User: Which surface of the target, an HTH MarR-type domain-containing protein from Thermanaerothrix, does this minibinder cover?

Target: MTADLEHCVQEVVDVVMGVSRVIRSQMRRHRDPRMSVPQFRALIFIRRQMASVSDLAEHLGLTRPTTTALVDKLVRMGWVERVGDARDRRRVRLRLTQAGEAILAAAQARTQTYFLSLLAGLSPSERDCVLQAMQILRRSVLTEAPEVPSRIEGEVA

Starting binder: MTERKREKIEKKERLMEEKAREFYRKSGGKSDEEYDAIFDDFMEELNRIYQAYLDAKDEYYKSLLNA

Computed backbone of the complex, before any changes:
């Protein structure tokens, strides 16, 4: 039978993982063509947190010198800036500029437009069903979510 | 079961390191224009390898979840 709790959990995990993959793929596809995929992932990571180059290198799976060269280019393009800690110059952090934020927002908007086209054919009742399912997941998983271990592999982001 | 998938990841990591070392050898002491051209070539090549690297990691983690 397909209605038990274990099956429901399996479907939620499988579908959410699949949709997340599509979102990330579309974000990469709609990125500004002047940047590479690792540079694009760097911008997303930096937007999420005030990262050091070492943090970024670990996230990207690249060496620190390679990550430094990549960040240097992003700084020269005007998308990233380095922010120093006044008390410890060795604590250089990375932050998006306004232009860097705009580049990611543009990719996000194009990704949302893609999803509008995918879902445009839903009947009103199907749309309501999806909305109800998402509301249930939000209150069940996101509102009372435990301390997040990051969805197993932060590289999925 | 996942050993082959892990080897694919490691191979991509080595290719990226090899290209990075090549970039550092070529880019030392160059004018800004020469450096930019060398960097753009490196990043174009790195971008292809990196996409395969991400795909290999995704396959590996899928296999862990299914095992």
């Amino acid at each position: 039978m397909t209605a038990d709790l274990e099956h429901c959990v399996q479907e939620v995990v499988d579908v959410v993982m699949g949709v997340s993959r599509v979102i990330r793929s579309q974000m990469r596809r709609h990125r500004d063509p002047r940047m590479s995929v690792p540079q694009f992932r760097a911008l997303i990571f930096i937007r999420r947190q005030m990262a050091s180059v070492s943090d970024l290198a670990e996230h990207l799976g690249l060496t620190r010198p390679t990550t430094t060269a990549l960040v240097d280019k992003l700084v020269r393009m005007g998308w990233v800036e380095r922010v120093g800690d006044a008390r410890d110059r060795r604590r250089v952090r990375l932050r998006l500029t306004q232009a860097g934020e705009a580049i990611l927002a543009a990719a996000q908007a194009r990704t949302q437009t893609y999803f509008l086209s995918l879902l445009a054919g839903l009947s009103p009742s199907e749309r309501d069903c999806v909305l109800q399912a998402m509301q249930i997941l939000r209150r069940s998983v996101l509102t009372e979510a435990p301390e997040v271990p990051s969805r197993i592999e932060g590289e999925v982001a | 079961m996942t050993e082959r998938k892990r080897e694919k990841i490691e191979k991509k990591e080595r290719l990226m390191e090899e290209k990075a070392r090549e970039f550092y050898r070529k880019s030392g002491g160059k004018s800004d224009e020469e450096y930019d051209a060398i960097f753009d070539d490196f990043m174009e090549e790195l971008n292809r390898i990196y996409q395969a690297y991400l795909d290999a990691k995704d396959e590996y983690y899928k296999s862990l979840l299914n095992a």

Model: Its two helices cover a mostly helical surface, with the target's Val37, Pro38, Leu60 and Leu62 in the middle and basic residues such as its Arg21, Lys73 and Arg76 toward the edges. Every structure and outcome here is a computer prediction of binding, not a measurement. Residues are the binder's unless marked as the target's.

User: Leu54 rests against the target's Arg41. What does L54F do?

Model: Predicted affinity is far lower, and the mutant has no reliable pose. The rigid ring may not fit where leucine does.

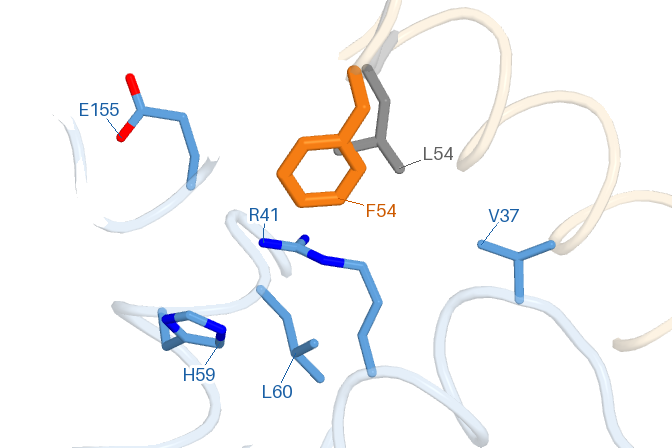
L54F overlaid on the earlier pose near target Val37, Arg41 and Leu60, with old side chain gray, new orange and target residues blue. Dashes in these pictures mark polar contacts in a single prediction; some don't hold up in repeat predictions, and the text doesn't count them.

User: What about M16S+F39L+F42I+K62W? Met16 touches target Leu62, Phe39 target Ala69, Leu70 and Lys73, and Phe42 target Thr66. Lys62 lies near the like-charged target Arg21.

Model: The set is predicted to be very harmful, leaving no dependable pose. Shrinking three packing residues may hollow the interface, but no single substitution can be blamed.

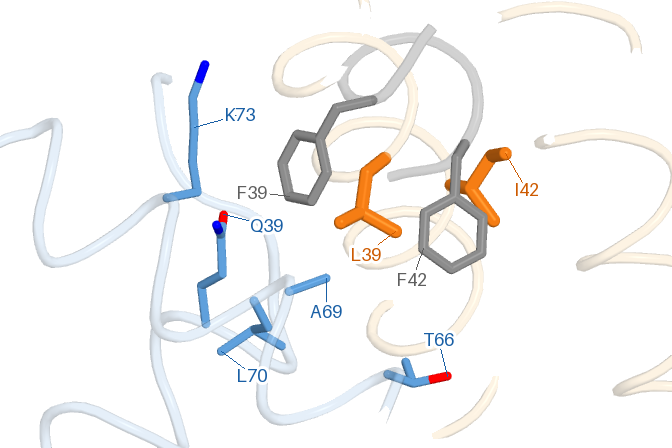
F39L and F42I overlaid on the earlier pose near target Thr66, Ala69, Leu70 and Lys73.

User: And M43L alone? Met43 packs against target Ser36.

Model: Predicted affinity is lower, and the binder's placement becomes uncertain. Branched leucine may lack the reach and flexibility of methionine.

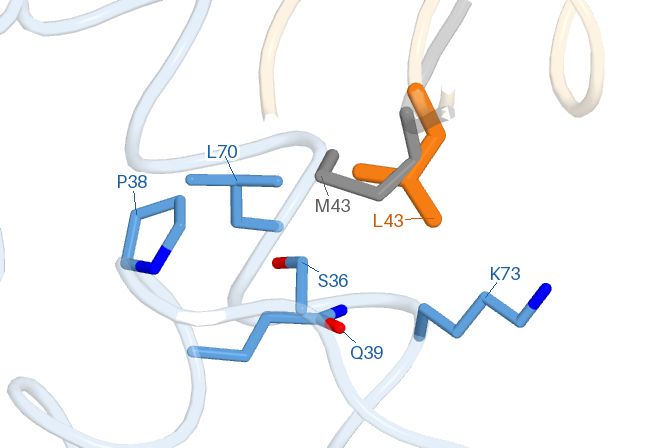
M43L near target Ser36, Pro38 and Gln39.

User: Arg48 has no steady contact with the target. Does R48D matter?

Model: It is predicted to be helpful, making this the best design so far. Asp48 has no steady partner either, so contacts don't explain the gain. Reversing the charge may suit the arginine-rich surface.

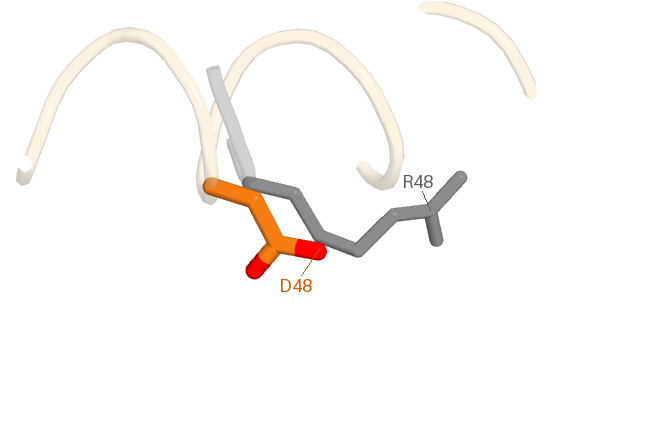
R48D, with no target residue close enough to draw.

User: From there, Y50K? Tyr50 packs on the target's Val37, Pro38, Arg41, Leu60 and Leu62, and hydrogen-bonds to that arginine and the target's Leu60 backbone.

Model: Predicted affinity falls sharply, and no convincing pose remains. Lysine probably cannot replace a ring that fills a nonpolar patch while its hydroxyl satisfies polar groups.

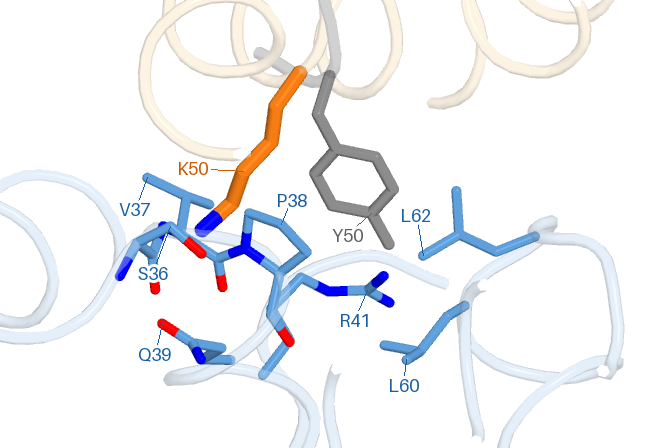
Y50K overlaid on the earlier pose near target Val37, Pro38, Arg41 and Leu60.

User: How about L46M+Y50M? Besides the tyrosine, it replaces Leu46, which grazes target Pro38 and Thr66.

Model: This pair is predicted to be very harmful, with no trustworthy pose. Methionine is nonpolar but lacks tyrosine's ring and hydroxyl, a likely cause, though L46M may contribute.

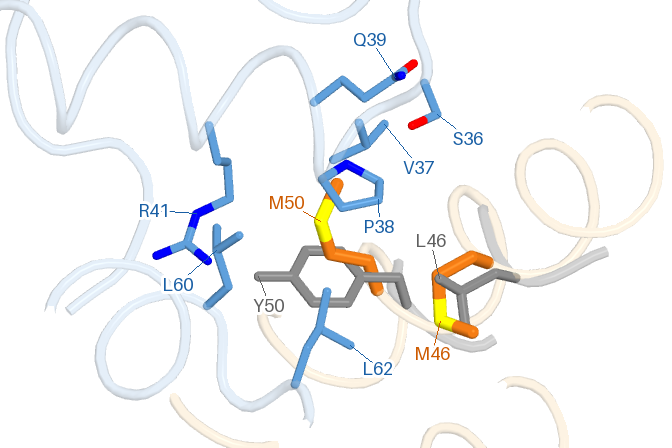
L46M and Y50M overlaid on the earlier pose near target Pro38, Arg41 and Leu62.

User: What of Q51I+A52D? Gln51 touches target Val37, while Ala52 has no regular partner.

Model: Predicted affinity is higher, and both join R48D in the best design so far. Ile51 still meets target Val37, and Asp52 makes no steady contact. A nonpolar neighbor for the valine, extra negative charge, or both could be responsible.

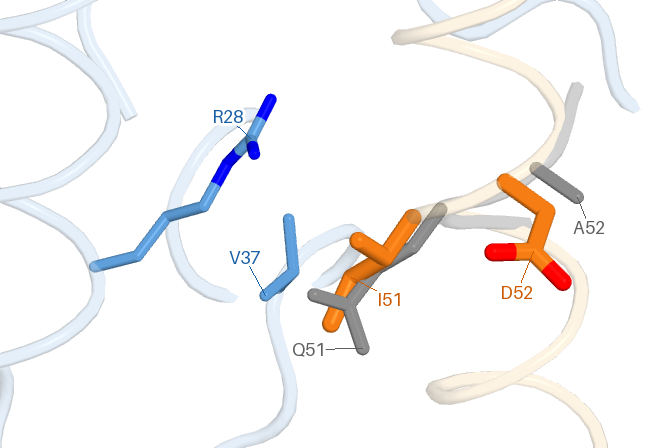
Q51I and A52D near target Arg28 and Val37.

User: Consider Y24L+M43Y+Y53F+K62Y. Tyr24 packs on target Pro65 and hydrogen-bonds to the backbone there and at target Thr66. Met43 touches target Ser36 and Gln39, Tyr53 brushes target Leu60 and Gly61, and Lys62 lies on target Met17, near target Arg21.

Model: Predicted affinity is much lower, and the model cannot place the mutant with confidence. Lost hydrogen bonds or a poorly fitting ring at 43 or 62 might explain it, but the effects cannot be separated.

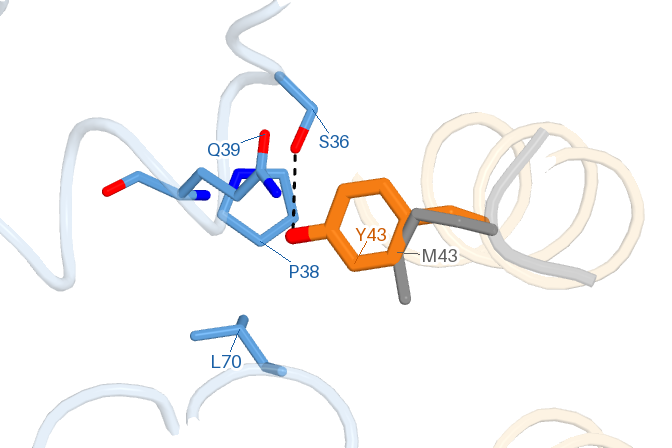
M43Y near target Ser36, Pro38, Gln39 and Leu70.

User: Glu17 only skims target Thr63. What happens with E17L?

Model: It is predicted to be very harmful, and no reliable pose emerges. So light a contact doesn't explain that; losing a negative charge may play a part.

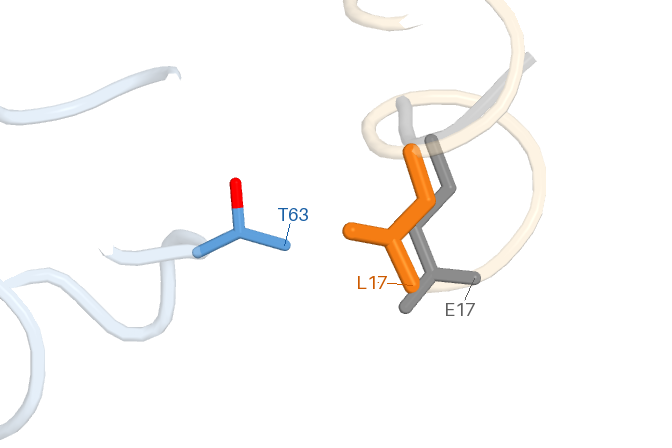
E17L overlaid on the earlier pose beside target Thr63.

User: And D40E+F42L? Asp40 forms a salt bridge with target Lys73, and Phe42 packs on target Thr66.

Model: Predicted affinity drops steeply. Glu40 keeps the bridge and Phe23 picks up target Ala69, but Leu42 loses steady contact with the target. The missing ring is the likelier cause, although neither substitution appears alone.

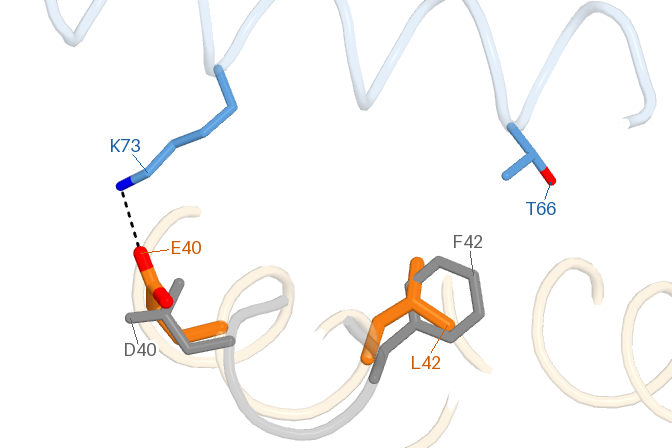
D40E and F42L near target Thr66 and Lys73.

User: What does K62L do, with Lys62 on target Met17 and close to target Arg21?

Model: Predicted affinity is higher, so it enters the best design so far. Leu62 keeps the methionine contact without the like charge, presumably easing repulsion. Elsewhere, salt bridges appear from Glu44 to target Arg31 and from Asp48 to target Arg28.

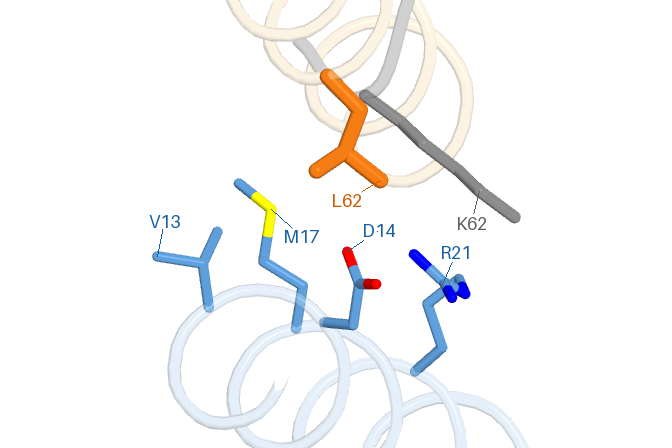
K62L near target Val13, Asp14, Met17 and Arg21.

User: Leu65 is now just within reach of target Val13. How does L65M fare?

Model: It is predicted to be harmless but no better, and is not kept. Met65 packs on the valine and Asn66 hydrogen-bonds to target Gln10, suggesting that extra contacts at this edge add little.

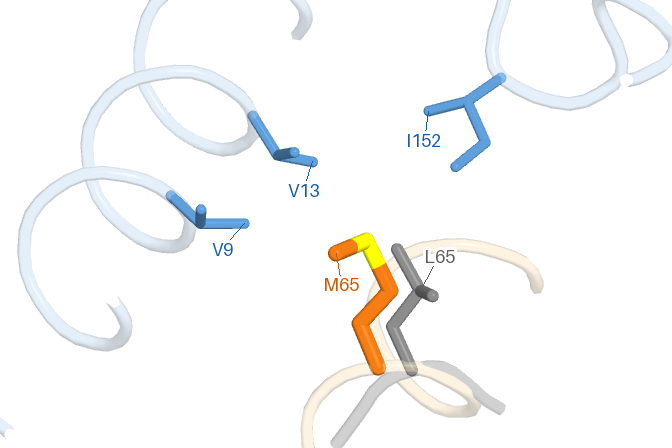
L65M near target Val9, Val13 and Ile152.

User: And Y24K+N47S? Tyr24 packs on target Pro65 and hydrogen-bonds to its backbone. Asn47 touches target Ser36 and hydrogen-bonds to the backbone of target Val37.

Model: Predicted affinity is about unchanged, so the best design so far stands. Lys24 has no steady contact, Ser47 keeps the backbone bond, and Met43 gains target Pro38 and Leu70. Tyr24 may be dispensable, or the new packing may compensate.

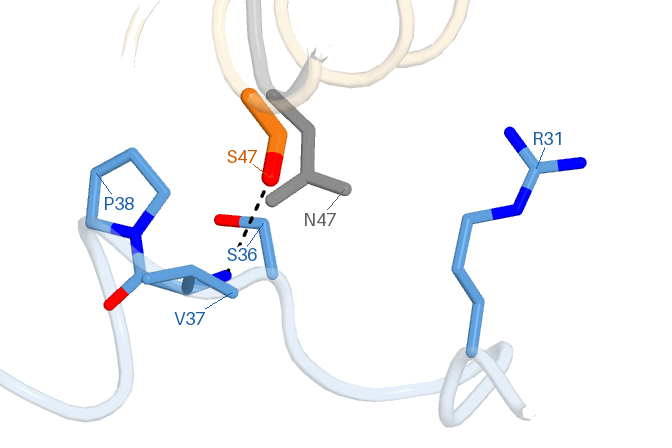
N47S near target Ser36, Val37 and Pro38.

User: What about A20F+F39Y+E44F+E59D? Ala20 grazes target Thr66, Phe39 packs on target Ala69, Leu70 and Lys73, Glu44 pairs with target Arg31, and Glu59 has no steady partner.

Model: Together they are predicted to be helpful, and all four enter the best design so far. Phe20 covers target Pro65 and Thr66, while Tyr24 loses its hold on that proline. Tyr39 retains target Leu70 and Lys73, Phe44 trades the salt bridge for packing on target Arg31, and Asp59 pairs with target Arg21. Ile51 also reaches target Arg24, and Asp55 forms a backbone hydrogen bond with target Arg21. Broader packing and the new charge pair may both help, but the credit cannot be divided.

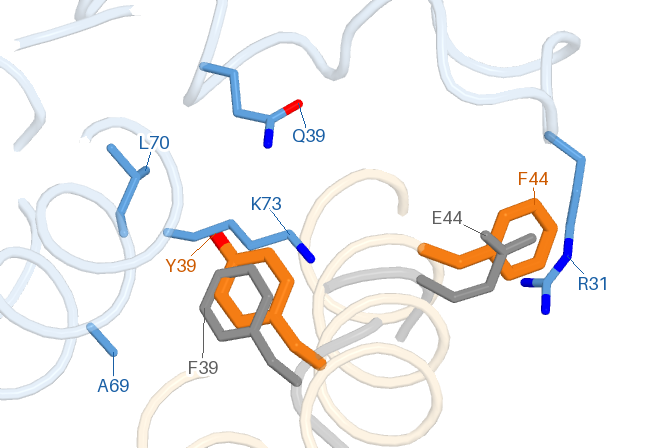
F39Y and E44F near target Arg31, Leu70 and Lys73.

User: On that design, Y50I? Tyr50 still packs on target Val37, Pro38, Leu60 and Leu62, with both its hydrogen bonds.

Model: Predicted affinity is far lower, with no credible pose. As with lysine and methionine, the likely trouble is losing the ring and hydroxyl; being nonpolar seems insufficient.

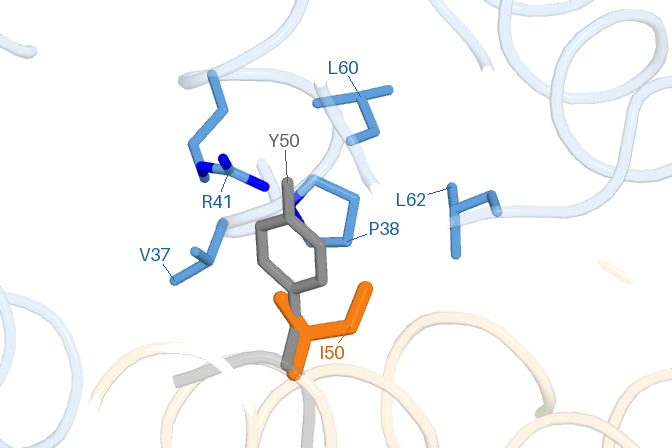
Y50I overlaid on the earlier pose near target Val37, Pro38, Arg41, Leu60 and Leu62.

User: Asp32 lies against target Arg76 in a salt bridge. What does D32I do?

Model: It is predicted to be harmless, though without benefit, and is not carried forward. Ile32 loses the contact. This outlying bridge may be redundant, since Asp36 pairs with the same arginine in the parent design.

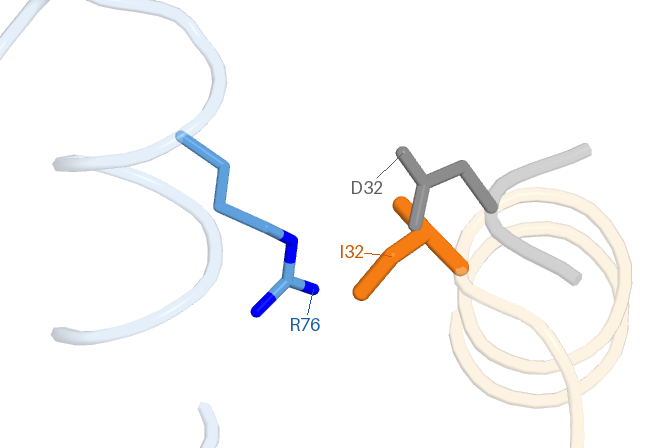
D32I beside target Arg76.

User: Which design is best overall, and what does this target want?

Model: The best carries A20F+F39Y+E44F+R48D+Q51I+A52D+E59D+K62L, with a confidently modelled interface and far higher predicted affinity than the start.

Final binder: MTERKREKIEKKERLMEEKFREFYRKSGGKSDEEYDAIYDDFMFELNDIYIDYLDAKDDYYLSLLNA

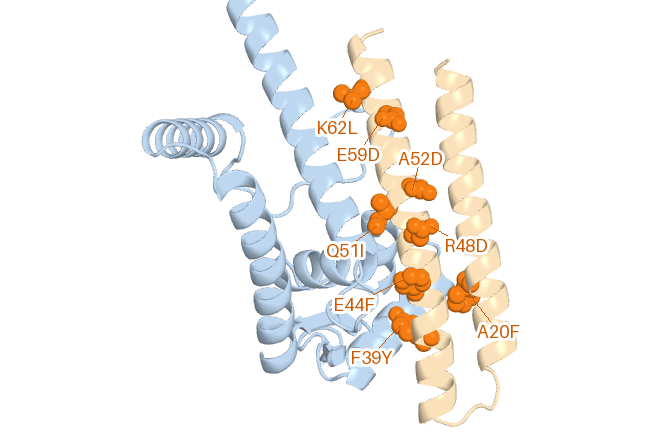
The final complex, with target pale blue, binder pale orange and side chains that differ from the start as orange spheres.

The predictions favor tyrosine at 50, packed among target Val37, Pro38, Leu60 and Leu62 and hydrogen-bonded to target Arg41 and the target's backbone. They also favor keeping Leu54, Met43, Glu17 and probably Phe42, with leucine at 62 against target Met17. Isoleucine at 51 and aromatic rings at 20, 39 and 44 fit well, though their support comes only from combined substitutions.

Around that core, acidic side chains suit the basic rim: Asp48 and Asp52 meet target Arg28, Asp55, Asp58 and Asp59 share target Arg21 and Arg24, and Asp36 and Asp40 meet target Lys73. Positions 24, 32, 47 and 65 look more tolerant. The predictions argue against positive charge at 48 or 62, phenylalanine at 54, leucine at 17 or 43 and, most consistently, replacing Tyr50.